The target was a RES domain-containing protein from Actinomycetota.

Target sequence: MLLYRVFPYLPGASPGEPGSPTYLHRPQGRNRLDNQGVYDTWYFGLSPAAAIGEVFGDFVEWSAEMFLLPALPGSVKALGIYEVDDDIGVLDLDDARNLLARGLRPTQVIGRNRPVTQEWALSIYREQKWAGVRWWSYQRPHWTIYCLWVPVGDDCPATFLRIDDLDTSHPSVVDAANSLGRPIA

Starting minibinder sequence: MRVDAYMDDDKQEVEIYDDPDDDEPDKTLSAKPGDPVTGLPPDASLVSQKRGVELYAALNPETGLFTLTLGSESADVTAENLLSVADQLDNA

Predicted structure:
């Protein structure tokens, strides 16, 4: 099964260095499903458009400048393509039965109350059954997002396959922009 | 230094810790959607635009630090912390 991540890619970066497809910034603790000191989290889209939408979806106008990061000179935000086993055990939070079994409502899943989202993520992690969770994008409900967790300091849980370079003419960038109604400069 | 960034329902915050192990930030930048951006350096680049809140960064060539601007507030951070902030906001 393929997963996708948009990140500032630097072709010469070694594993564990900024710009590598397997680099994870640390410490974590502020993102929706983060629990600092308990596990590290990795976020992916189930499609190129989902991954692009998570990073750029709130930009009013999409332009060439959005792919640049001044702090990492020579990098360009690119689409990382990764693989996981099809039987990777993730809990599907877009399934009402899974929410009901845990006393969760859809608004607690998609809501912006990080203590609430971090608490139910920790509870699911402590079931000791799941490699992560999947849910829907705030940008567009048909886009699926994955969170995979690993022991603190462990390597990326997905196998990196390749990079697809991004610009404003890339088919998946155009598709995501059209889906969200974003003008491209 | 440690720099944490997040977006909640109606604001973005950037928290700056001089000591990474401290429980309380030494400085917090905050802005809401629709807040004017003021004091922006001329060479600033947009780092993030989550929920209508813009975060800018400009290199200060005299110090090698980046001046983050959020609304009318600013602080200088290292390149490593700017990378971390951008990644934190991109992975909402």
């Amino acid at each position: 099964m393929l997963l996708y991540r948009v990140f500032p890619y630097l072709p010469g970066a070694s594993p564990g260095e900024p710009g590598s497809p397997t680099y994870l910034h640390r410490p974590q603790g502020r993102n929706r499903l983060d629990n600092q000191g308990v596990y590290d989290t990795w976020y992916f889209g189930l499609s190129p458009a989902a991954a692009i939408g998570e990073v750029f979806g709130d930009f009013v106008e999409w332009s060439a400048e959005m792919f640049l990061l001044p702090a990492l000179p020579g990098s360009v935000k690119a689409l990382g393509i990764y693989e996981v086993d099809d039987d990777i055990g993730v809990l599907d939070l877009d399934d009402a039965r899974n929410l009901l079994a845990r006393g969760l409502r859809p608004t607690q899943v998609i809501g912006r109350n990080r203590p609430v989202t971090q608490e139910w993520a920790l509870s699911i992690y402590r079931e000791q059954k799941w490699a992560g969770v999947r849910w829907w994008s705030y940008q567009r409900p048909h886009w699926t997002i994955y969170c995979l967790w690993v022991p603190v300091g462990d390597d990326c849980p997905a196998t990196f396959l390749r990079i697809d370079d991004l610009d404003t003419s890339h088919p998946s960038v155009v598709d995501a922009a059209n889906s969200l109604g974003r003008p491209i400069a | 230094m440690r720099v944490d960034a997040y977006m909640d329902d109606d604001k973005q915050e950037v928290e700056i810790y001089d000591d990474p192990d401290d429980d309380e930030p030494d400085k917090t930048l905050s802005a809401k959607p629709g807040d004017p951006v003021t004091g922006l350096p001329p060479d600033a680049s947009l780092v993030s635009q989550k929920r209508g809140v813009e975060l800018y960064a400009a290199l200060n060539p005299e110090t090698g630090l980046f001046t983050l601007t959020l609304g009318s507030e600013s602080a200088d951070v290292t390149a490593e912390n700017l990378l971390s902030v951008a990644d934190q906001l991109d992975n909402a």

Nothing was measured in the laboratory; all structures and effects on binding were predicted by a model.

The first trial combined Tyr6Lys, Gln49Met and Asp90Asn. Tyr6, on the binder's first strand, had only grazed target Arg114. Gln49, in a loop, had rested against target Phe59 and Val60 and hydrogen-bonded to the Val60 backbone. Asp90, on the helix, had touched target Val55 and formed a salt bridge with Lys77. In simulations of the complex, the variant bound less favorably than the starting design. The model could not place it with confidence. Losing the hydrogen bond or the salt bridge may have contributed, but the edits were not separated.

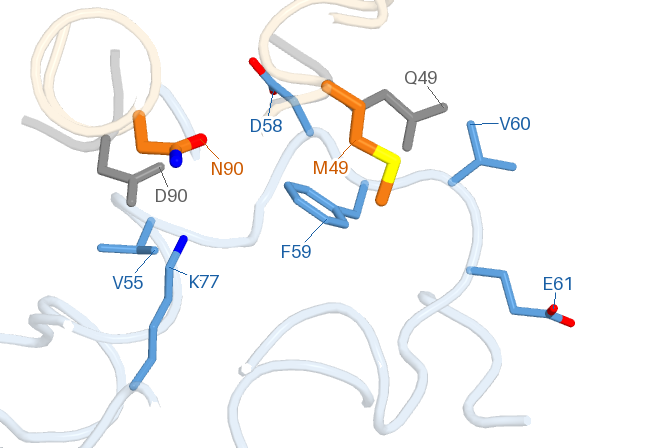
Gln49Met and Asp90Asn laid onto the earlier pose near target Val55, Phe59, Val60 and Lys77, with old side chains gray, new ones orange and target residues blue. In every panel, a dashed line is a polar contact in that particular model; the text follows the consensus of the predictions, so the two can differ.

The next trial applied Asp8Glu, Gln49Leu and Arg51Lys to the starting design. Asp8, on the first strand, had brushed target Arg112, and Gln49 had met target Phe59 and Val60. Loop residue Arg51 had held target Asp58 through a salt bridge and a backbone hydrogen bond while lying against the like-charged Arg112. Together, the edits hurt predicted binding, and no reliable pose emerged. Two of them preserved charge, although a change in length or shape can still disrupt a salt bridge. Leucine could not have supplied the side-chain hydrogen bond of glutamine.

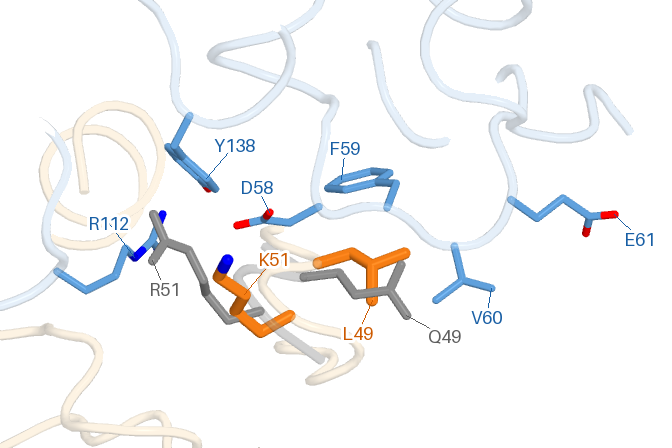
Gln49Leu and Arg51Lys with target Asp58, Phe59, Val60 and Arg112.

Phe66Thr replaced a ring on the binder's sixth strand that had lain against target Pro70 and Ala71. Under this edit, modelled binding was worse than for the starting design, and the binder's position became uncertain. Threonine is much smaller and more polar than phenylalanine, so the starting pose may have depended on the ring's contact with this nonpolar target loop.

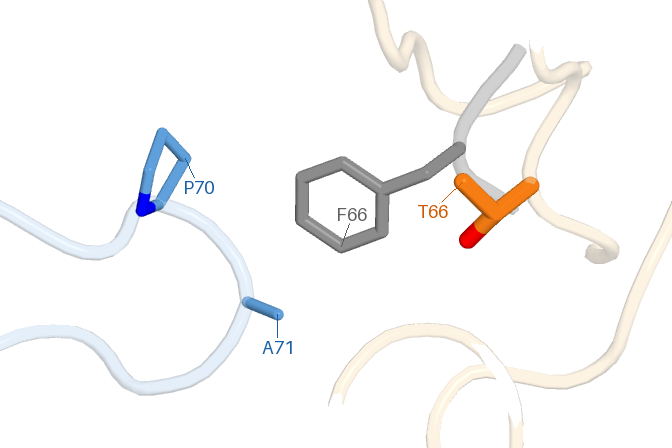
Phe66Thr with target Pro70 and Ala71.

Gln49Gly removed the loop side chain that had contacted target Phe59 and Val60 and bonded to the Val60 backbone. Its computed effect on binding was negative relative to the starting design, with no dependable placement of the binder. Glycine offers neither the packing surface nor the amide of glutamine, and it also loosens loops. Any of these changes could have accounted for the loss.

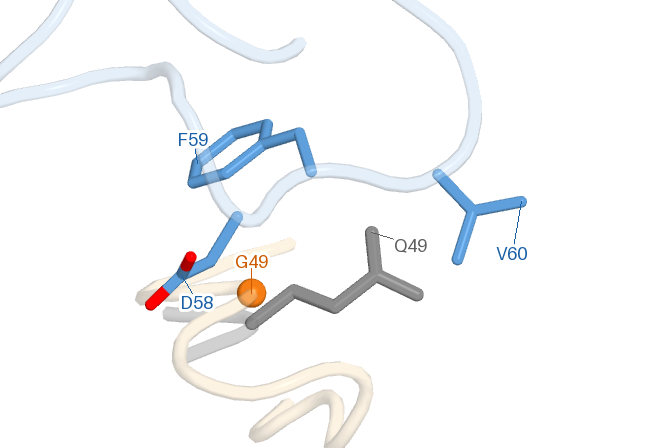
Gln49Gly with target Asp58, Phe59 and Val60.

Asp87Asn changed a helix residue that had touched and hydrogen-bonded to target His25. The variant's predicted affinity decreased from that of the starting design, and its contacts could not be assigned. Asparagine keeps the size of aspartate and can still form hydrogen bonds, which suggested that the negative charge mattered, perhaps because target Arg5 lay nearby.

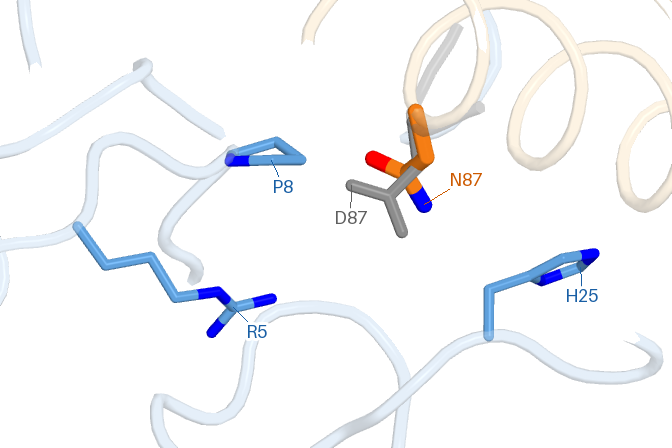
Asp87Asn with target Arg5, Pro8 and His25.

Leu83Lys altered the helix one turn earlier, where leucine had sat against target Pro18. The modelled effect on binding was detrimental, and the starting design remained the best design so far. No trustworthy complex was obtained. The surrounding target surface, including Pro8, Leu69 and Leu72, was largely nonpolar and probably offered little compensation for drawing a charged amine out of water.

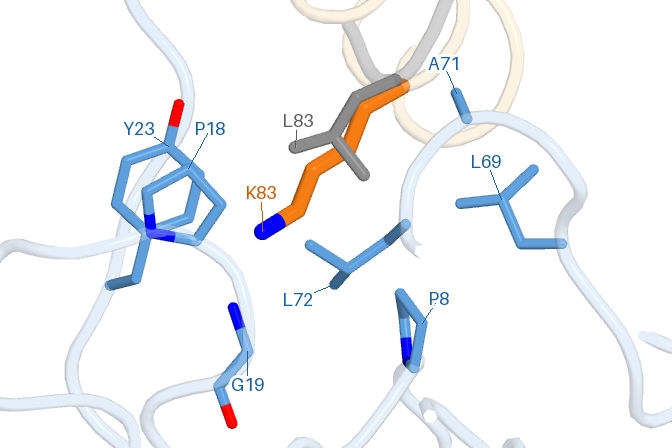
Leu83Lys laid onto the earlier pose among target Pro8, Pro18, Tyr23, Leu69 and Leu72.

Asp9Gly, Ser84Asp and Ala86Leu were then made together. Loop residue Asp9 had lain against target Arg112. On the helix, Ser84 had made marginal contact with target His25, and Ala86 had touched target Leu69. In simulations, this variant bound far more favorably than the starting design, and all three edits were carried forward.

Asp84 hydrogen-bonded to target Tyr23 and His25 and also contacted Pro18, while Leu86 spanned target Pro8 and Leu69. Gly9 scarcely reached target Arg112. The binder shifted, gaining a hydrogen bond from Asp4 to target His25, a salt bridge from Asp10 to target Arg112 and a backbone hydrogen bond from Val47 to target Lys77. Binder Arg2 no longer sat close to the like-charged target Arg30, although Asp4 lost its packing there and Gln49 lost its bond to target Val60. New polar bonds and fuller hydrophobic packing along the helix plausibly drove the gain, but this trial isolated no single edit.

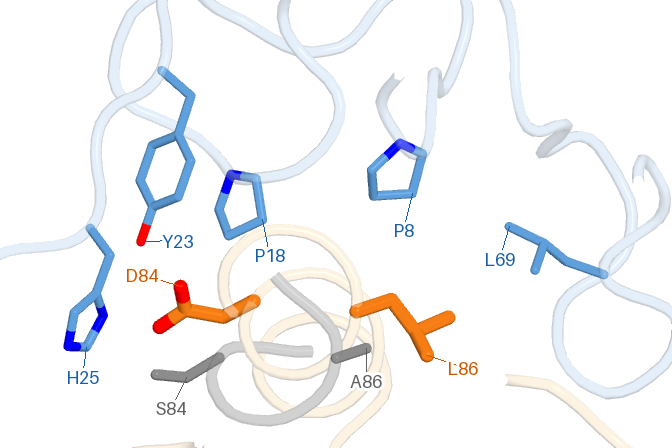
Ser84Asp and Ala86Leu with target Pro8, Pro18, Tyr23, His25 and Leu69.

Asp84Thr exchanged the new aspartate, which had engaged target Pro18, Tyr23 and His25. The edit greatly hurt predicted binding compared with the best design so far. Thr84 kept only a hydrogen bond to target His25, and the pose moved again. Gln49 regained its contacts with target Val60, but Arg2, Asp4 and Tyr6 on the first strand each lost a target contact. A carboxylate able to accept hydrogen bonds from both Tyr23 and His25 appeared to secure the helix better than a single hydroxyl.

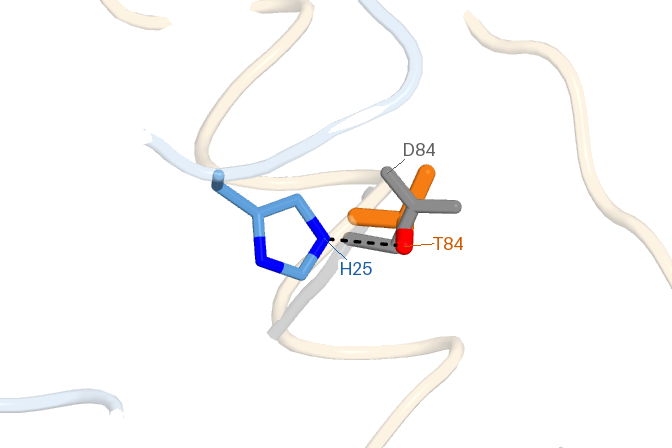
Asp84Thr beside target His25, with the old binder laid onto the new pose.

The following trial combined Asp8Val, Asp10Ser and Lys50Ala. Asp8 and Asp10 had formed salt bridges with target Arg114 and Arg112, respectively, and loop residue Lys50 had hydrogen-bonded to the backbone of target Glu54. Under these edits, computed binding was far worse than for the best design so far, and the model settled on no clear pose. None of the replacements was charged, so the loss of pairing with the two arginines was a likely cause, though it could not be distinguished from the loss of the lysine.

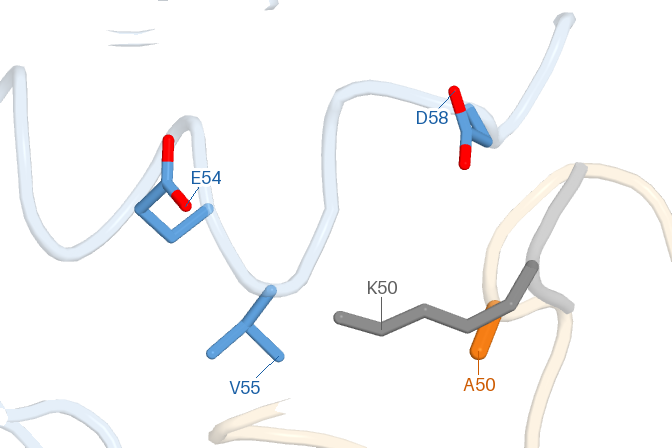
Lys50Ala laid onto the earlier pose near target Glu54, Val55 and Asp58.

Arg2Glu, Tyr6Thr and Ser48Arg changed three strand positions. Arg2 had contacted target Pro27, Tyr6 had lain against target Arg30 and Arg114, and Ser48 had just reached target Phe59. Their predicted effect on binding was strongly negative relative to the best design so far, and the new contacts were unresolved. Threonine lacks the broad aromatic face that suits packing against arginine, and Arg48 may have crowded the interface. The share of each edit remained unknown.

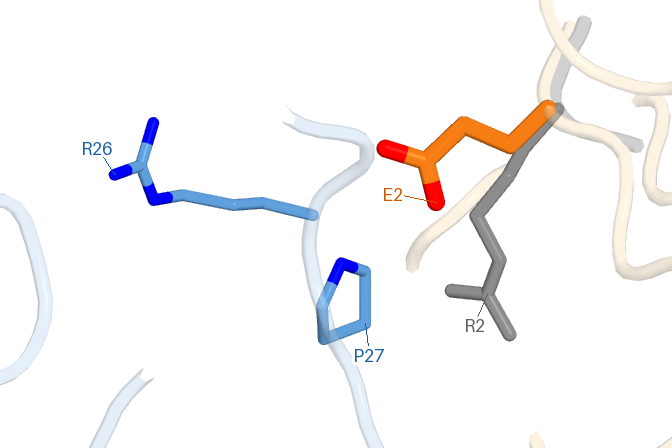
Arg2Glu laid onto the earlier pose beside target Arg26 and Pro27.

Ser45Val, Gln88Met and Asp90Val replaced three polar side chains with nonpolar ones. Ser45, on the fourth strand, had touched target Pro70. On the helix, Gln88 had hydrogen-bonded to target His25, and Asp90 had contacted target Val55 and paired with Lys77. Predicted affinity decreased sharply from that of the best design so far, with no reliable pose. The new side chains could form neither the hydrogen bond nor the salt bridge, and their added hydrophobic surface apparently did not compensate.

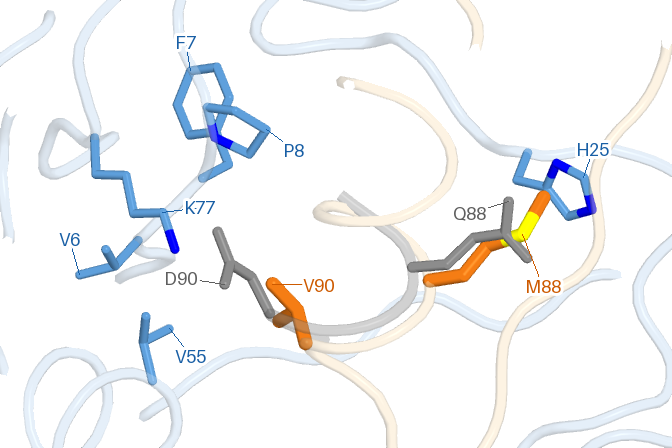
Asp90Val and Gln88Met laid onto the earlier pose near target Pro8, His25, Val55 and Lys77.

Glu80Ala shortened a side chain near the start of the helix that had been close to target Glu17. Its computed effect on binding was favorable, and the variant became the best design so far. Ala80 made only light contact with target Pro18. The benefit therefore probably came from relieving repulsion between two carboxylates, perhaps aided by the tendency of alanine to form helices.

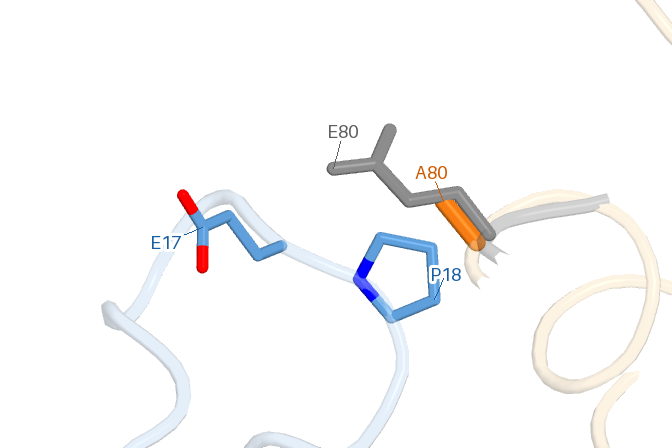
Glu80Ala with target Glu17 and Pro18.

With Ala80 retained, Ser45Tyr, Val47His and Ala79Ile were introduced. On the fourth strand, Ser45 had met target Pro70, and the Val47 backbone had hydrogen-bonded to target Lys77. Helix residue Ala79 had grazed target Leu72. The simulated variant bound far less favorably than the best design so far and could not be positioned with confidence. All three replacements were larger, so crowding may have kept the binder from seating, but no contacts were available to confirm this.

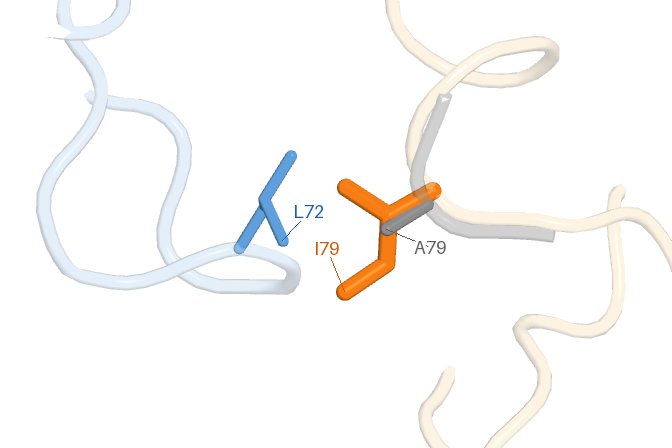
Ala79Ile laid onto the earlier pose beside target Leu72.

Leu86Arg changed the helix leucine that had rested on target Pro8 and Leu69. The edit severely hurt modelled binding relative to the best design so far and left the pose undetermined. Arginine would have brought a positive charge into a hydrophobic patch close to target Lys77. Both the cost of burying that charge and repulsion from the lysine were plausible penalties.

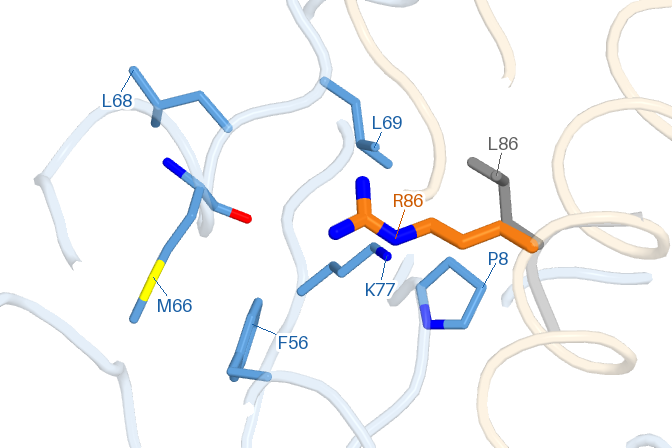
Leu86Arg laid onto the earlier pose among target Pro8, Phe56, Leu69 and Lys77.

Asp90Asn was next made alone, at the helix position that had touched target Val55 and formed a salt bridge with Lys77. Under this edit, predicted binding was far worse than for the best design so far, and no credible placement was found. Because asparagine nearly matches aspartate in shape, the result pointed to a need for negative charge here. This agreed with both earlier combinations that had neutralized the position.

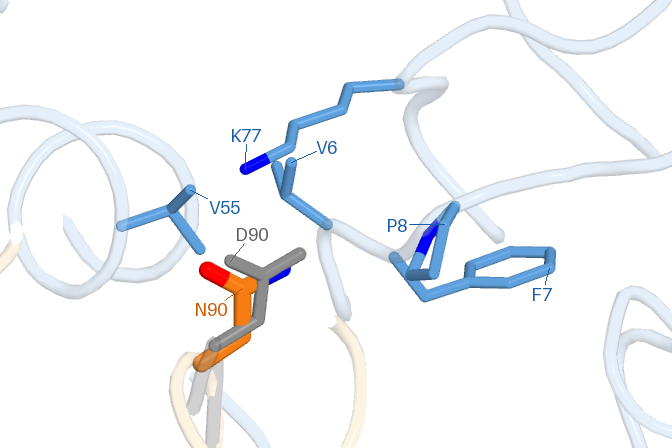
Asp90Asn laid onto the earlier pose near target Pro8, Val55 and Lys77.

Phe66Thr was tried again, now in a design where the ring had contacted target Ala71 and Leu72. Its computed effect on binding was positive relative to the best design so far, and the edit was kept. Thr66 only skimmed target Ala71. Elsewhere, Asp4 gained packing and a salt bridge with target Arg30, and the Met7 backbone hydrogen-bonded to target Arg114, while helix residues Leu82, Leu83 and Asp84 gave up some packing. The same edit had been unfavorable in the starting design. One interpretation was that the remodelled helix had made the ring dispensable, and a smaller residue then let the first strand settle against the target.

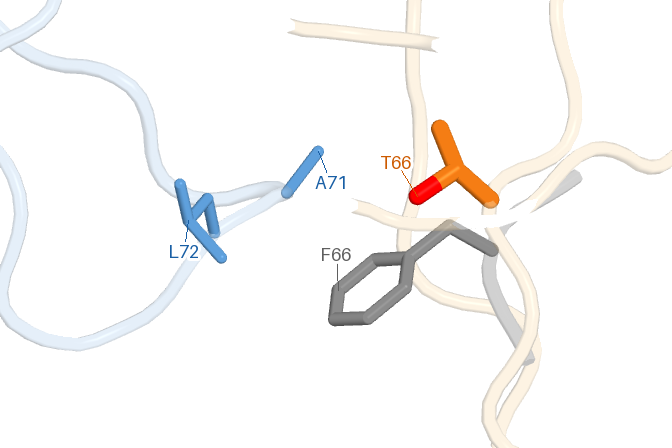
Phe66Thr with target Ala71 and Leu72.

Gln88Lys replaced the helix glutamine that had lain against target His25 and hydrogen-bonded to it. The variant's predicted affinity fell far below that of the best design so far, and its binding geometry was uncertain. Unlike glutamine, a charged lysine side chain cannot accept a hydrogen bond, and it may also have been repelled by nearby target Arg30.

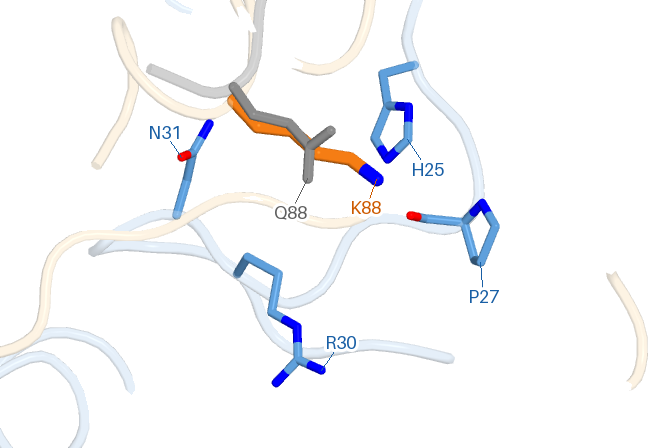
Gln88Lys laid onto the earlier pose near target His25, Pro27, Arg30 and Asn31.

The best design overall carried Asp9Gly, Phe66Thr, Glu80Ala, Ser84Asp and Ala86Leu. It was predicted to bind far better than the starting design, and its interface was modelled with confidence.

Final sequence: MRVDAYMDGDKQEVEIYDDPDDDEPDKTLSAKPGDPVTGLPPDASLVSQKRGVELYAALNPETGLTTLTLGSESADVTAANLLDVLDQLDNA

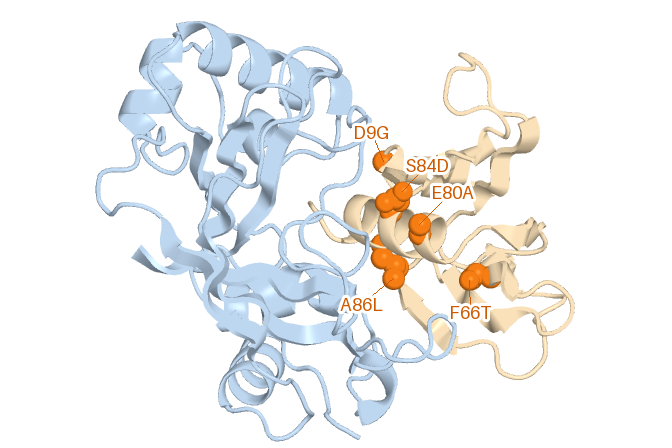
The whole final complex, with the target pale blue, the binder pale orange and the side chains that differ from the start shown as orange spheres.

Taken together, the predictions favored a binder helix with a hydrophobic strip bordered by specific polar groups. Leu82, Leu83 and Leu86 covered the target patch formed by Pro8, Pro18, Leu69, Ala71 and Leu72. Beside them, Asp84 bonded to target Tyr23, Asp87 to target Arg5 and the His25 backbone, and Gln88 to target His25. Aspartate was also preferred at binder position 90, by target Val55, although its earlier salt bridge to Lys77 was not seen in the final model. A small neutral residue suited position 80, near target Glu17.

Outside the helix, the favored design met target Arg30 and Arg112 with the acids Asp4, Glu15 and Asp10, and laid the Tyr6 ring against target Arg30 and Arg114. It kept Gln49, Lys50 and Arg51 for hydrogen bonds to target Val60, Glu54 and Asp58. The predictions disfavored positive charge at binder positions 83, 86 and 88, neutral replacements for the aspartates at 84, 87 and 90, removal of the Gln49 side chain, and joint enlargement of positions 45, 47 and 79. Threonine was favored at position 66 only after other edits had changed the interface, suggesting that a rejected edit can merit another trial once the pose has moved.